# Designing a nanobody against a putative quinol monooxygenase

The target is a putative quinol monooxygenase from Vibrio, possibly one domain of the full protein.

Target sequence: MSNINIIATLHTSAFSKESVRTAMKTVESLSRLEDGCIKYDLYEISEEFKGLPSTGGDFLVIETWKDQESLDRHAKSEHFLNLVSKFNEEELKITVQIINKLK

Its site combines an exposed strand, Leu92 to Ile99, with a helical face bearing Leu71, Phe80 and Val84, and the loop between them.

Starting nanobody: QVQLVESGGGSVQAGGSLRLSCVASGDTSSIKTFGWFRQAPGKEREGVAALSRSGQITYYADSVKGRFTVSLDNAKNTVYLQMNSLKPEDTALYYCAAGRDLASFGLFEGEFDYWGQGTQVTVSA

Predicted complex (target, then binder):
């Protein structure tokens, strides 16, 4: 059975970044408690190394889910739905990539 | 009931670009997710890209990351797939799909309730 690996990149505005940070700390904690969540780790994309290329975005989540059913339940979870309803698209945009480990 | 009609398919040389369109009609107020899927000859249909109705969340398959962009014009009820840097392996019948809830944000076809007839994209070497 293959796990599902995800990179979620969060784009915020200057005015929403701190609110999104706070909201995402809650989402991280609750997501880690979900059945089928193997990994859900929140990162801030660093600004301190200005000489390095930027990939864009303000926060990044690295996720691993046991299967499709677990990921579908996450998409319906109260904590995820609350996140997306709290912010409009100018305040928070999320790009999700399903990724596979190279052999 | 919702109807989805794709257009914009065609033939292009590798490295080229195409933009697919999908017009949604009928009772579209219940739709929360739009998606694009593709099926190459002899292969299973696979998810390509999806987005929430608000545009807040987008999903991309690893194979199209950085090359394809999904977008929505809510005023026209039209979802687009901009395909750049096309490769021969992108050759497929491309389907538009729509789902009634956020559980359809995955690139898994079983979560989509409505489907278009498909538009052919052919990429020659």
């Amino acid at each position: 059975m293959s796990n599902i690996n995800i990179i979620a990149t969060l784009h915020t505005s200057a005015f929403s970044k701190e609110s999104v940070r706070t909201a995402m700390k809650t989402v991280e904690s609750l997501s880690r408690l979900e059945d089928g969540c193997i990994k859900y780790d929140l990162y801030e994309i660093s600004e301190e190394f200005k000489g390095l290329p930027s990939t864009g975005g303000d926060f990044l989540v690295i996720e691993t889910w046991k299967d499709q059913e677990s990921l579908d339940r996450h998409a319906k979870s109260e904590h995820f739905l609350n996140l997306v309803s709290k912010f409009n698209e100018e305040e928070l945009k999320i790009t999700v990539q399903i990724i596979n480990k190279l052999k | 009931q919702v109807q989805l009609v794709e257009s914009g398919g065609g033939s292009v040389q590798a490295g080229g670009s195409l933009r697919l369109s999908c017009v949604a009609s009928g009772d579209t107020s219940s739709i929360k997710t739009f998606g694009w899927f593709r099926q190459a000859p002899g292969k299973e249909r696979e998810g390509v890209a999806a987005l929430s109705r608000s545009g807040q969340i987008t999903y991309y398959a690893d194979s199209v990351k950085g090359r394809f962009t999904v977008s929505l014009d809510n005023a026209k009820n039209t979802v687009y797939l901009q395909m750049n840097s096309l490769k021969p392996e992108d050759t497929a019948l491309y389907y538009c799909a729509a789902g009634r809830d956020l559980a359809s944000f995955g690139l898994f076809e079983g979560e989509f309730d409505y489907w278009g007839q498909g538009t052919q994209v052919t990429v020659s070497a």

Numbering is sequential along each chain, not by an antibody scheme. The binder's CDR2 pairs backbone to backbone with the strand, while CDR3 rests against the helices. All structures and binding outcomes here are computed predictions, not measurements.

Each variant is built on the running best. Edited residues are always the binder's, and their partners are the target's.

## 1. Ala103Glu and Phe105Leu

So, this variant versus the running best: it is predicted to bind far more weakly. In CDR3, Ala103 packs against Lys76 and Phe105 against Phe80. The variant has no reliable pose. Losing an aromatic contact may matter, but either edit could be responsible.

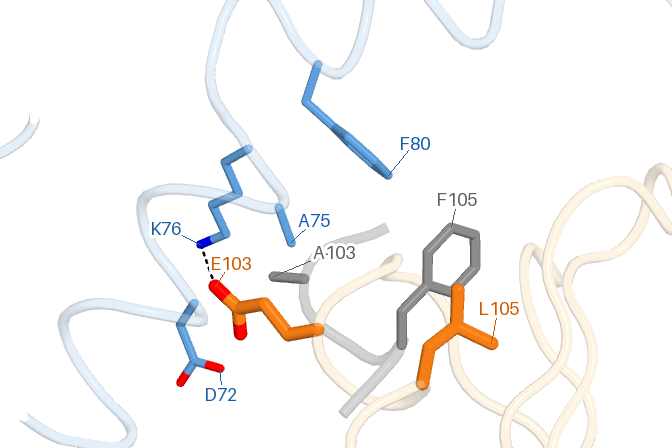
Ala103Glu and Phe105Leu near target Lys76 and Phe80, with old side chains gray, new ones orange and target residues blue. Here and below, any dashes link polar atoms that lie close in one sampled model; the description keeps to bonds found in a majority of the models.

## 2. Gln56Asp

Bearing Gln56Asp, the binder is predicted to bind much less strongly. Gln56, in CDR2, hydrogen-bonds to the backbone of Val84, Phe87 and Leu92. Aspartate is shorter and cannot donate to backbone carbonyls, which may explain why no convincing pose emerges.

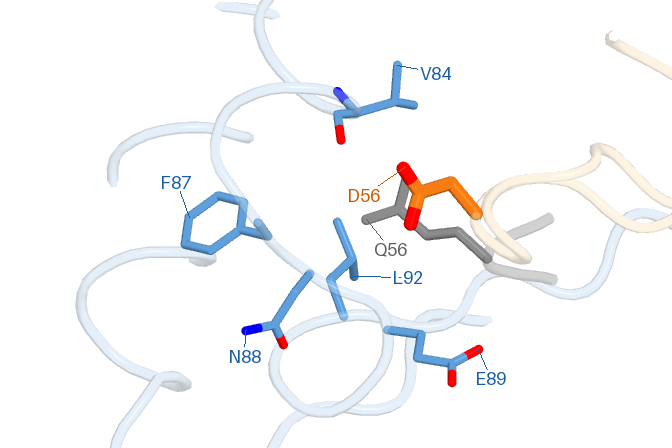
Gln56Asp, overlaid on the earlier pose, with target Val84, Phe87 and Leu92.

## 3. Tyr59Lys and Ala103Gly

If we introduce these edits, we see far looser predicted binding. Tyr59 of CDR2 lies against Val96, and Ala103 against Lys76. The variant's placement is uncertain. A charge beside valine or a floppier CDR3 could each be costly.

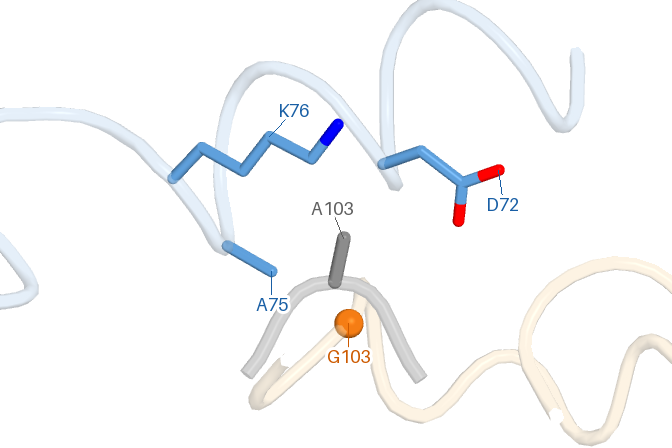
Ala103Gly, overlaid on the earlier pose, with target Asp72, Ala75 and Lys76.

## 4. Gln56Asn and Leu102Ile

Against the running best, this variant is predicted to bind far more weakly. Leu102 of CDR3 only grazes Ala75 and Leu81, whereas Gln56 holds a hydrogen-bond network. That makes the shortened amide the likelier cause, though the pose is too uncertain to tell.

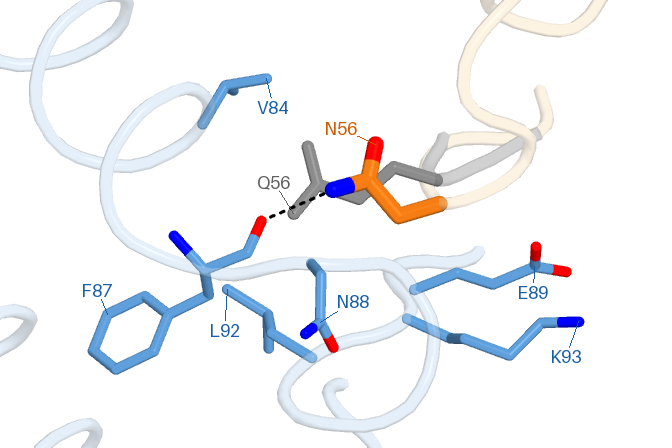
Gln56Asn with target Val84, Phe87 and Leu92.

## 5. Phe108Tyr

Bearing Phe108Tyr, the binder has about the same predicted strength. Either ring at this CDR3 position packs against Gln68, and the added hydroxyl appears to contribute little. Phe108 stays.

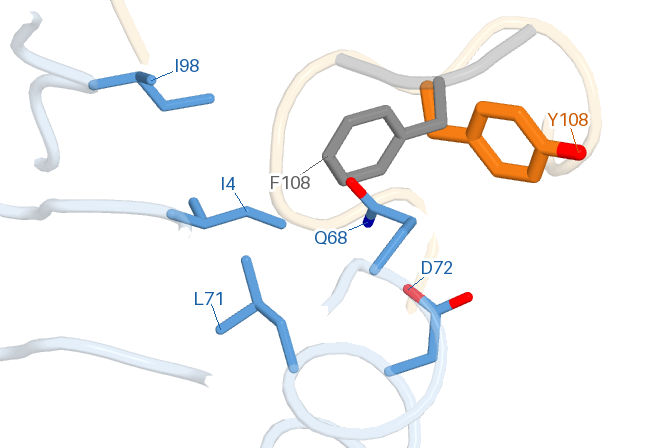
Phe108Tyr with target Gln68, Leu71 and Asp72.

## 6. Ile57Gln and Thr58Gln

If we introduce these CDR2 edits, modelled binding becomes far looser. Ile57 nestles against Phe80 and Ile94. Thr58 pairs its backbone with Ile94 and Val96 and hydrogen-bonds to Thr95. No dependable pose remains. Long polar side chains may suit neither the greasy patch nor the close strand pairing.

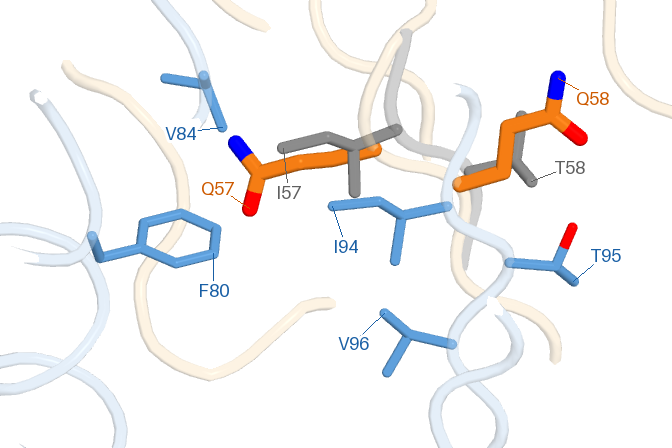
Ile57Gln and Thr58Gln, overlaid on the earlier pose, with target Phe80, Ile94 and Thr95.

## 7. Gln56Leu and Thr58Glu

So, this pair versus the running best: predicted binding is far weaker, with no settled pose. Leucine cannot make Gln56's side-chain hydrogen bonds, and glutamate replaces the compact hydroxyl group beside Thr95 with a charge. Either could hurt.

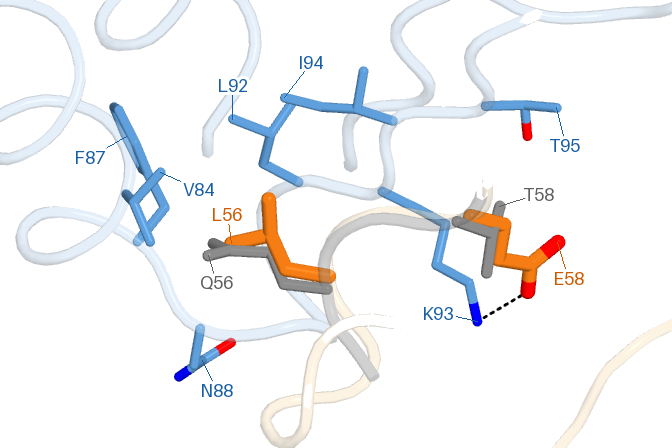
Gln56Leu and Thr58Glu with target Val84, Phe87, Ile94 and Thr95.

## 8. Gln56Asn

Bearing Gln56Asn alone, the binder is predicted to bind much less strongly, and its placement is unresolved. This edit is therefore sufficient for a loss like that of variant 4. Asparagine keeps the amide but is one carbon shorter, so reaching the target backbone seems essential.

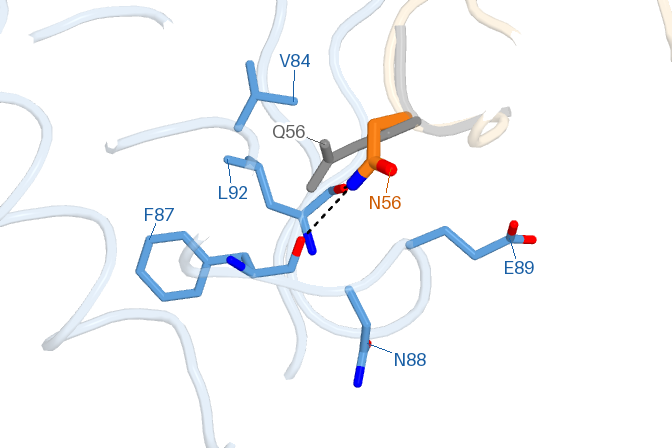
Gln56Asn with target Val84, Phe87, Asn88 and Leu92.

## 9. Thr58Arg and Tyr59Phe

If we introduce these edits, we see looser predicted binding. The original residues meet the strand from Ile94 to Val96, while the variant cannot be placed with confidence. Arginine's bulk may disturb the pairing, although Tyr59's hydroxyl is lost too.

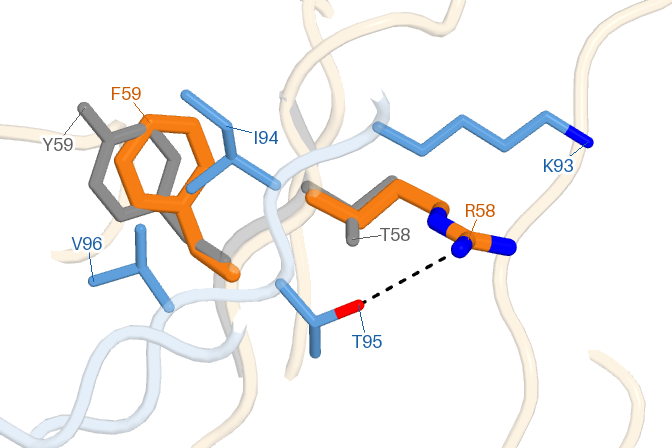
Thr58Arg and Tyr59Phe with target Ile94, Thr95 and Val96.

## 10. Ile57Phe and Phe105Leu

Compared with the running best, this variant is expected to bind far more weakly. Both original residues press on Phe80, and no trustworthy pose survives their replacement. Both replacements are hydrophobic, so shape probably matters here as well.

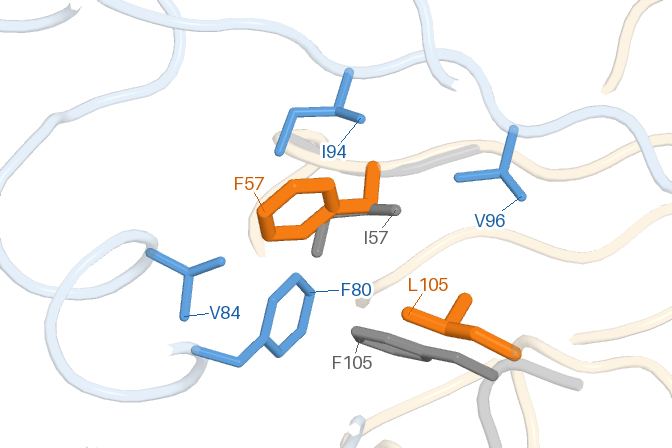
Ile57Phe and Phe105Leu, overlaid on the earlier pose, with target Phe80, Val84 and Ile94.

## 11. Ser54Arg and Leu102Phe

Bearing these edits, the binder is predicted to bind less strongly. Ser54 of CDR2 only brushes Glu89, whereas arginine hydrogen-bonds to Phe87's backbone. Phe102 packs against Leu81, which leucine merely skims. These added contacts do not explain the decline.

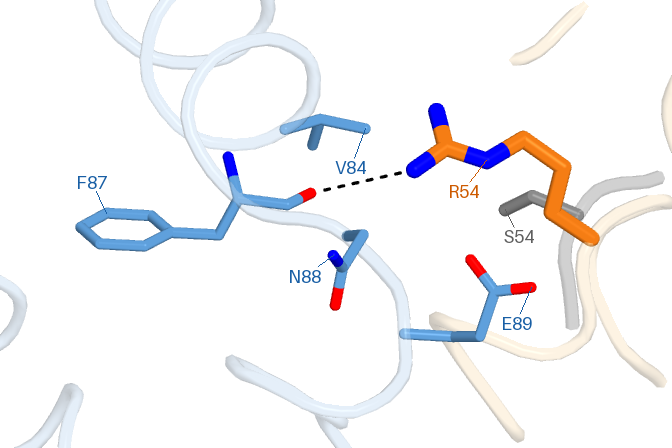
Ser54Arg with target Phe87, Asn88 and Glu89.

## 12. Tyr59Ser

If we introduce Tyr59Ser, we see tighter predicted binding. Serine touches Val96 just as tyrosine does, so the contacts offer no clear explanation. Perhaps a small side chain lets the strands settle together more easily. This variant becomes the running best.

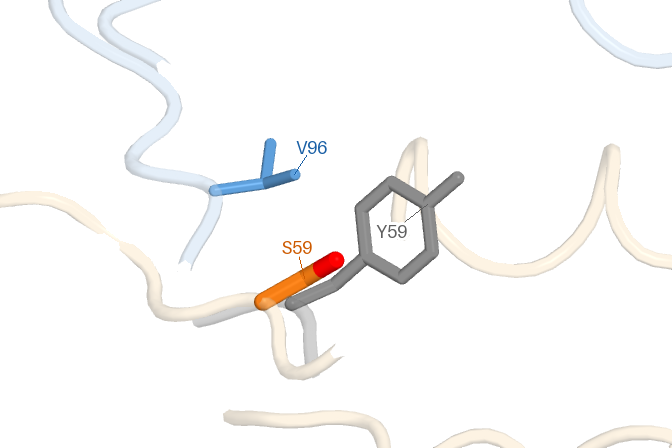
Tyr59Ser with target Val96.

## 13. Ser59Phe and Leu107Asp

So, this variant versus the running best: it is predicted to bind far more weakly. Position 59 shifts from Val96 to Ile98, and binder Tyr60 loses its packing on Thr95 and its backbone bonds to Val96 and Ile98. New contacts, from binder Gln56 to Asn88 and binder Lys65 to Gln97, do not compensate. The ring may pry the strands apart, but Asp107 in CDR3 also brings charge near Ile98, which it grazes as leucine does.

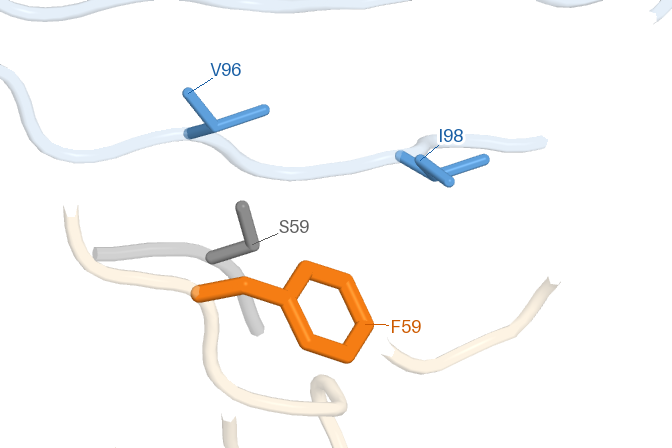
Ser59Phe with target Val96 and Ile98.

## 14. Thr58Ser and Gly106Tyr

Bearing these edits, the binder is predicted to bind more strongly. Ser58 preserves threonine's hydrogen bonds. In CDR3, Gly106 hardly reaches Leu71 and Ile98, whereas tyrosine packs against Ile6, Leu71, Ala75 and Val96. Filling this hydrophobic space plausibly drives the gain, though neither edit is tested alone. Binder Ser59 loses its Val96 contact, and binder Tyr60 and Asp62 lose backbone bonds to Ile98. Both edits carry forward.

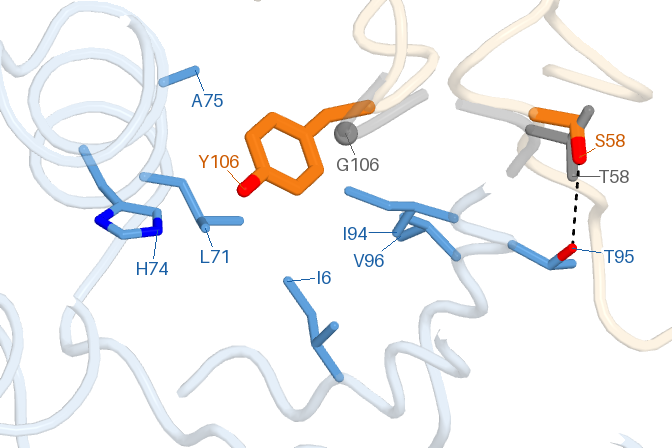
Gly106Tyr and Thr58Ser with target Ile6, Leu71, Ala75, Thr95 and Val96.

## 15. Gln56Glu and Leu102Met

If we introduce these edits, modelled binding becomes far looser. Glu56 keeps the backbone pairing with Ile94 and lies against Asn88 and Glu89, but loses the bonds to Val84, Phe87 and Leu92. Met102, like leucine, makes only glancing contact, and binder Ser59 regains Val96. Glutamate has glutamine's length, so the likely problem is its missing donor, or its charge beside Glu89.

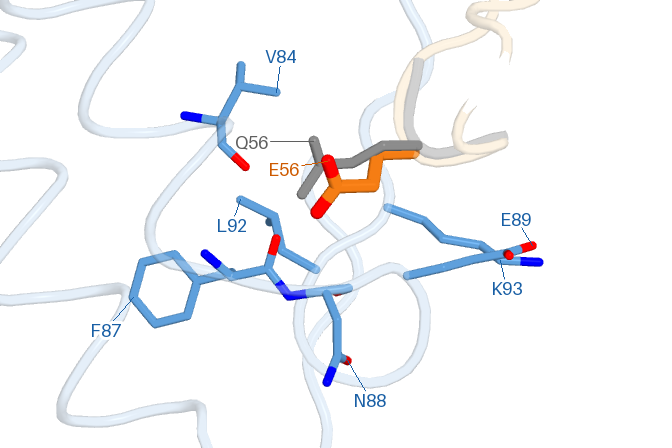
Gln56Glu with target Val84, Phe87, Glu89 and Leu92.

## 16. Ile57Leu and Leu107Gly

Against the running best, this variant is predicted to bind more tightly. Leu57 keeps Phe80 and Ile94 and adds Val84, while binder Gln56 shifts its packing from Val84 to Asn88. Binder Ser59 regains Val96, and binder Asp62 hydrogen-bonds to Gln97. Position 107 has no lasting contact before or after. Leucine may fit the patch better, though glycine could help by reshaping CDR3. Both edits are kept.

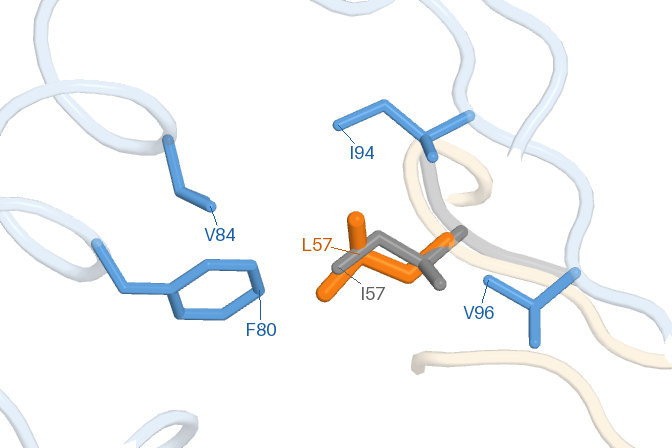
Ile57Leu with target Phe80, Val84 and Ile94.

## What the target wants

The overall best is variant 16, carrying Ile57Leu, Thr58Ser, Tyr59Ser, Gly106Tyr and Leu107Gly. It has a confidently modelled interface and is predicted to bind far better than the start.

Final sequence: QVQLVESGGGSVQAGGSLRLSCVASGDTSSIKTFGWFRQAPGKEREGVAALSRSGQLSSYADSVKGRFTVSLDNAKNTVYLQMNSLKPEDTALYYCAAGRDLASFYGFEGEFDYWGQGTQVTVSA

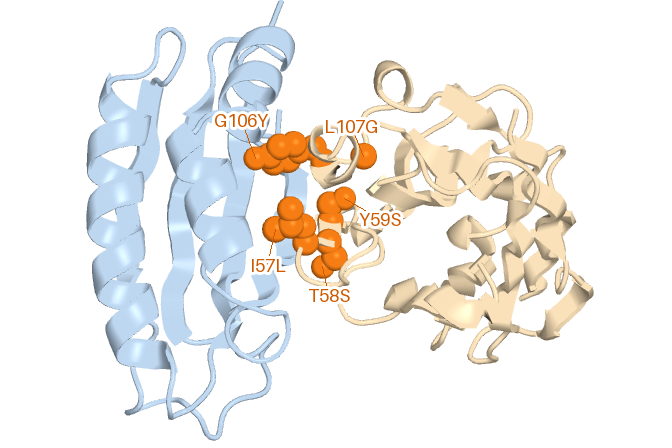
The final complex, target pale blue and binder pale orange, with side chains that differ from the start as orange spheres.

In CDR2, the predictions favor glutamine at 56, long enough to donate hydrogen bonds to the backbone of target Val84 and Phe87. They favor an aliphatic residue at 57 against Phe80, Val84 and Ile94, and small hydroxyl side chains at 58 and 59, where the binder pairs with the target strand through to its own Tyr60.

In CDR3, they favor aromatics: Phe105 on target Phe80, Tyr106 between strand and helix, and phenylalanine or tyrosine at 108 by Gln68. Binder Asp101 forms a salt bridge with target Lys76, while binder Glu111 remains near the like-charged Asp72, though neither position is tested.

Above all, the predictions argue against replacing Gln56. On the less certain evidence of paired edits, they also disfavor polar or aromatic residues at 57, long side chains at 58, lysine or phenylalanine at 59, and leucine at 105.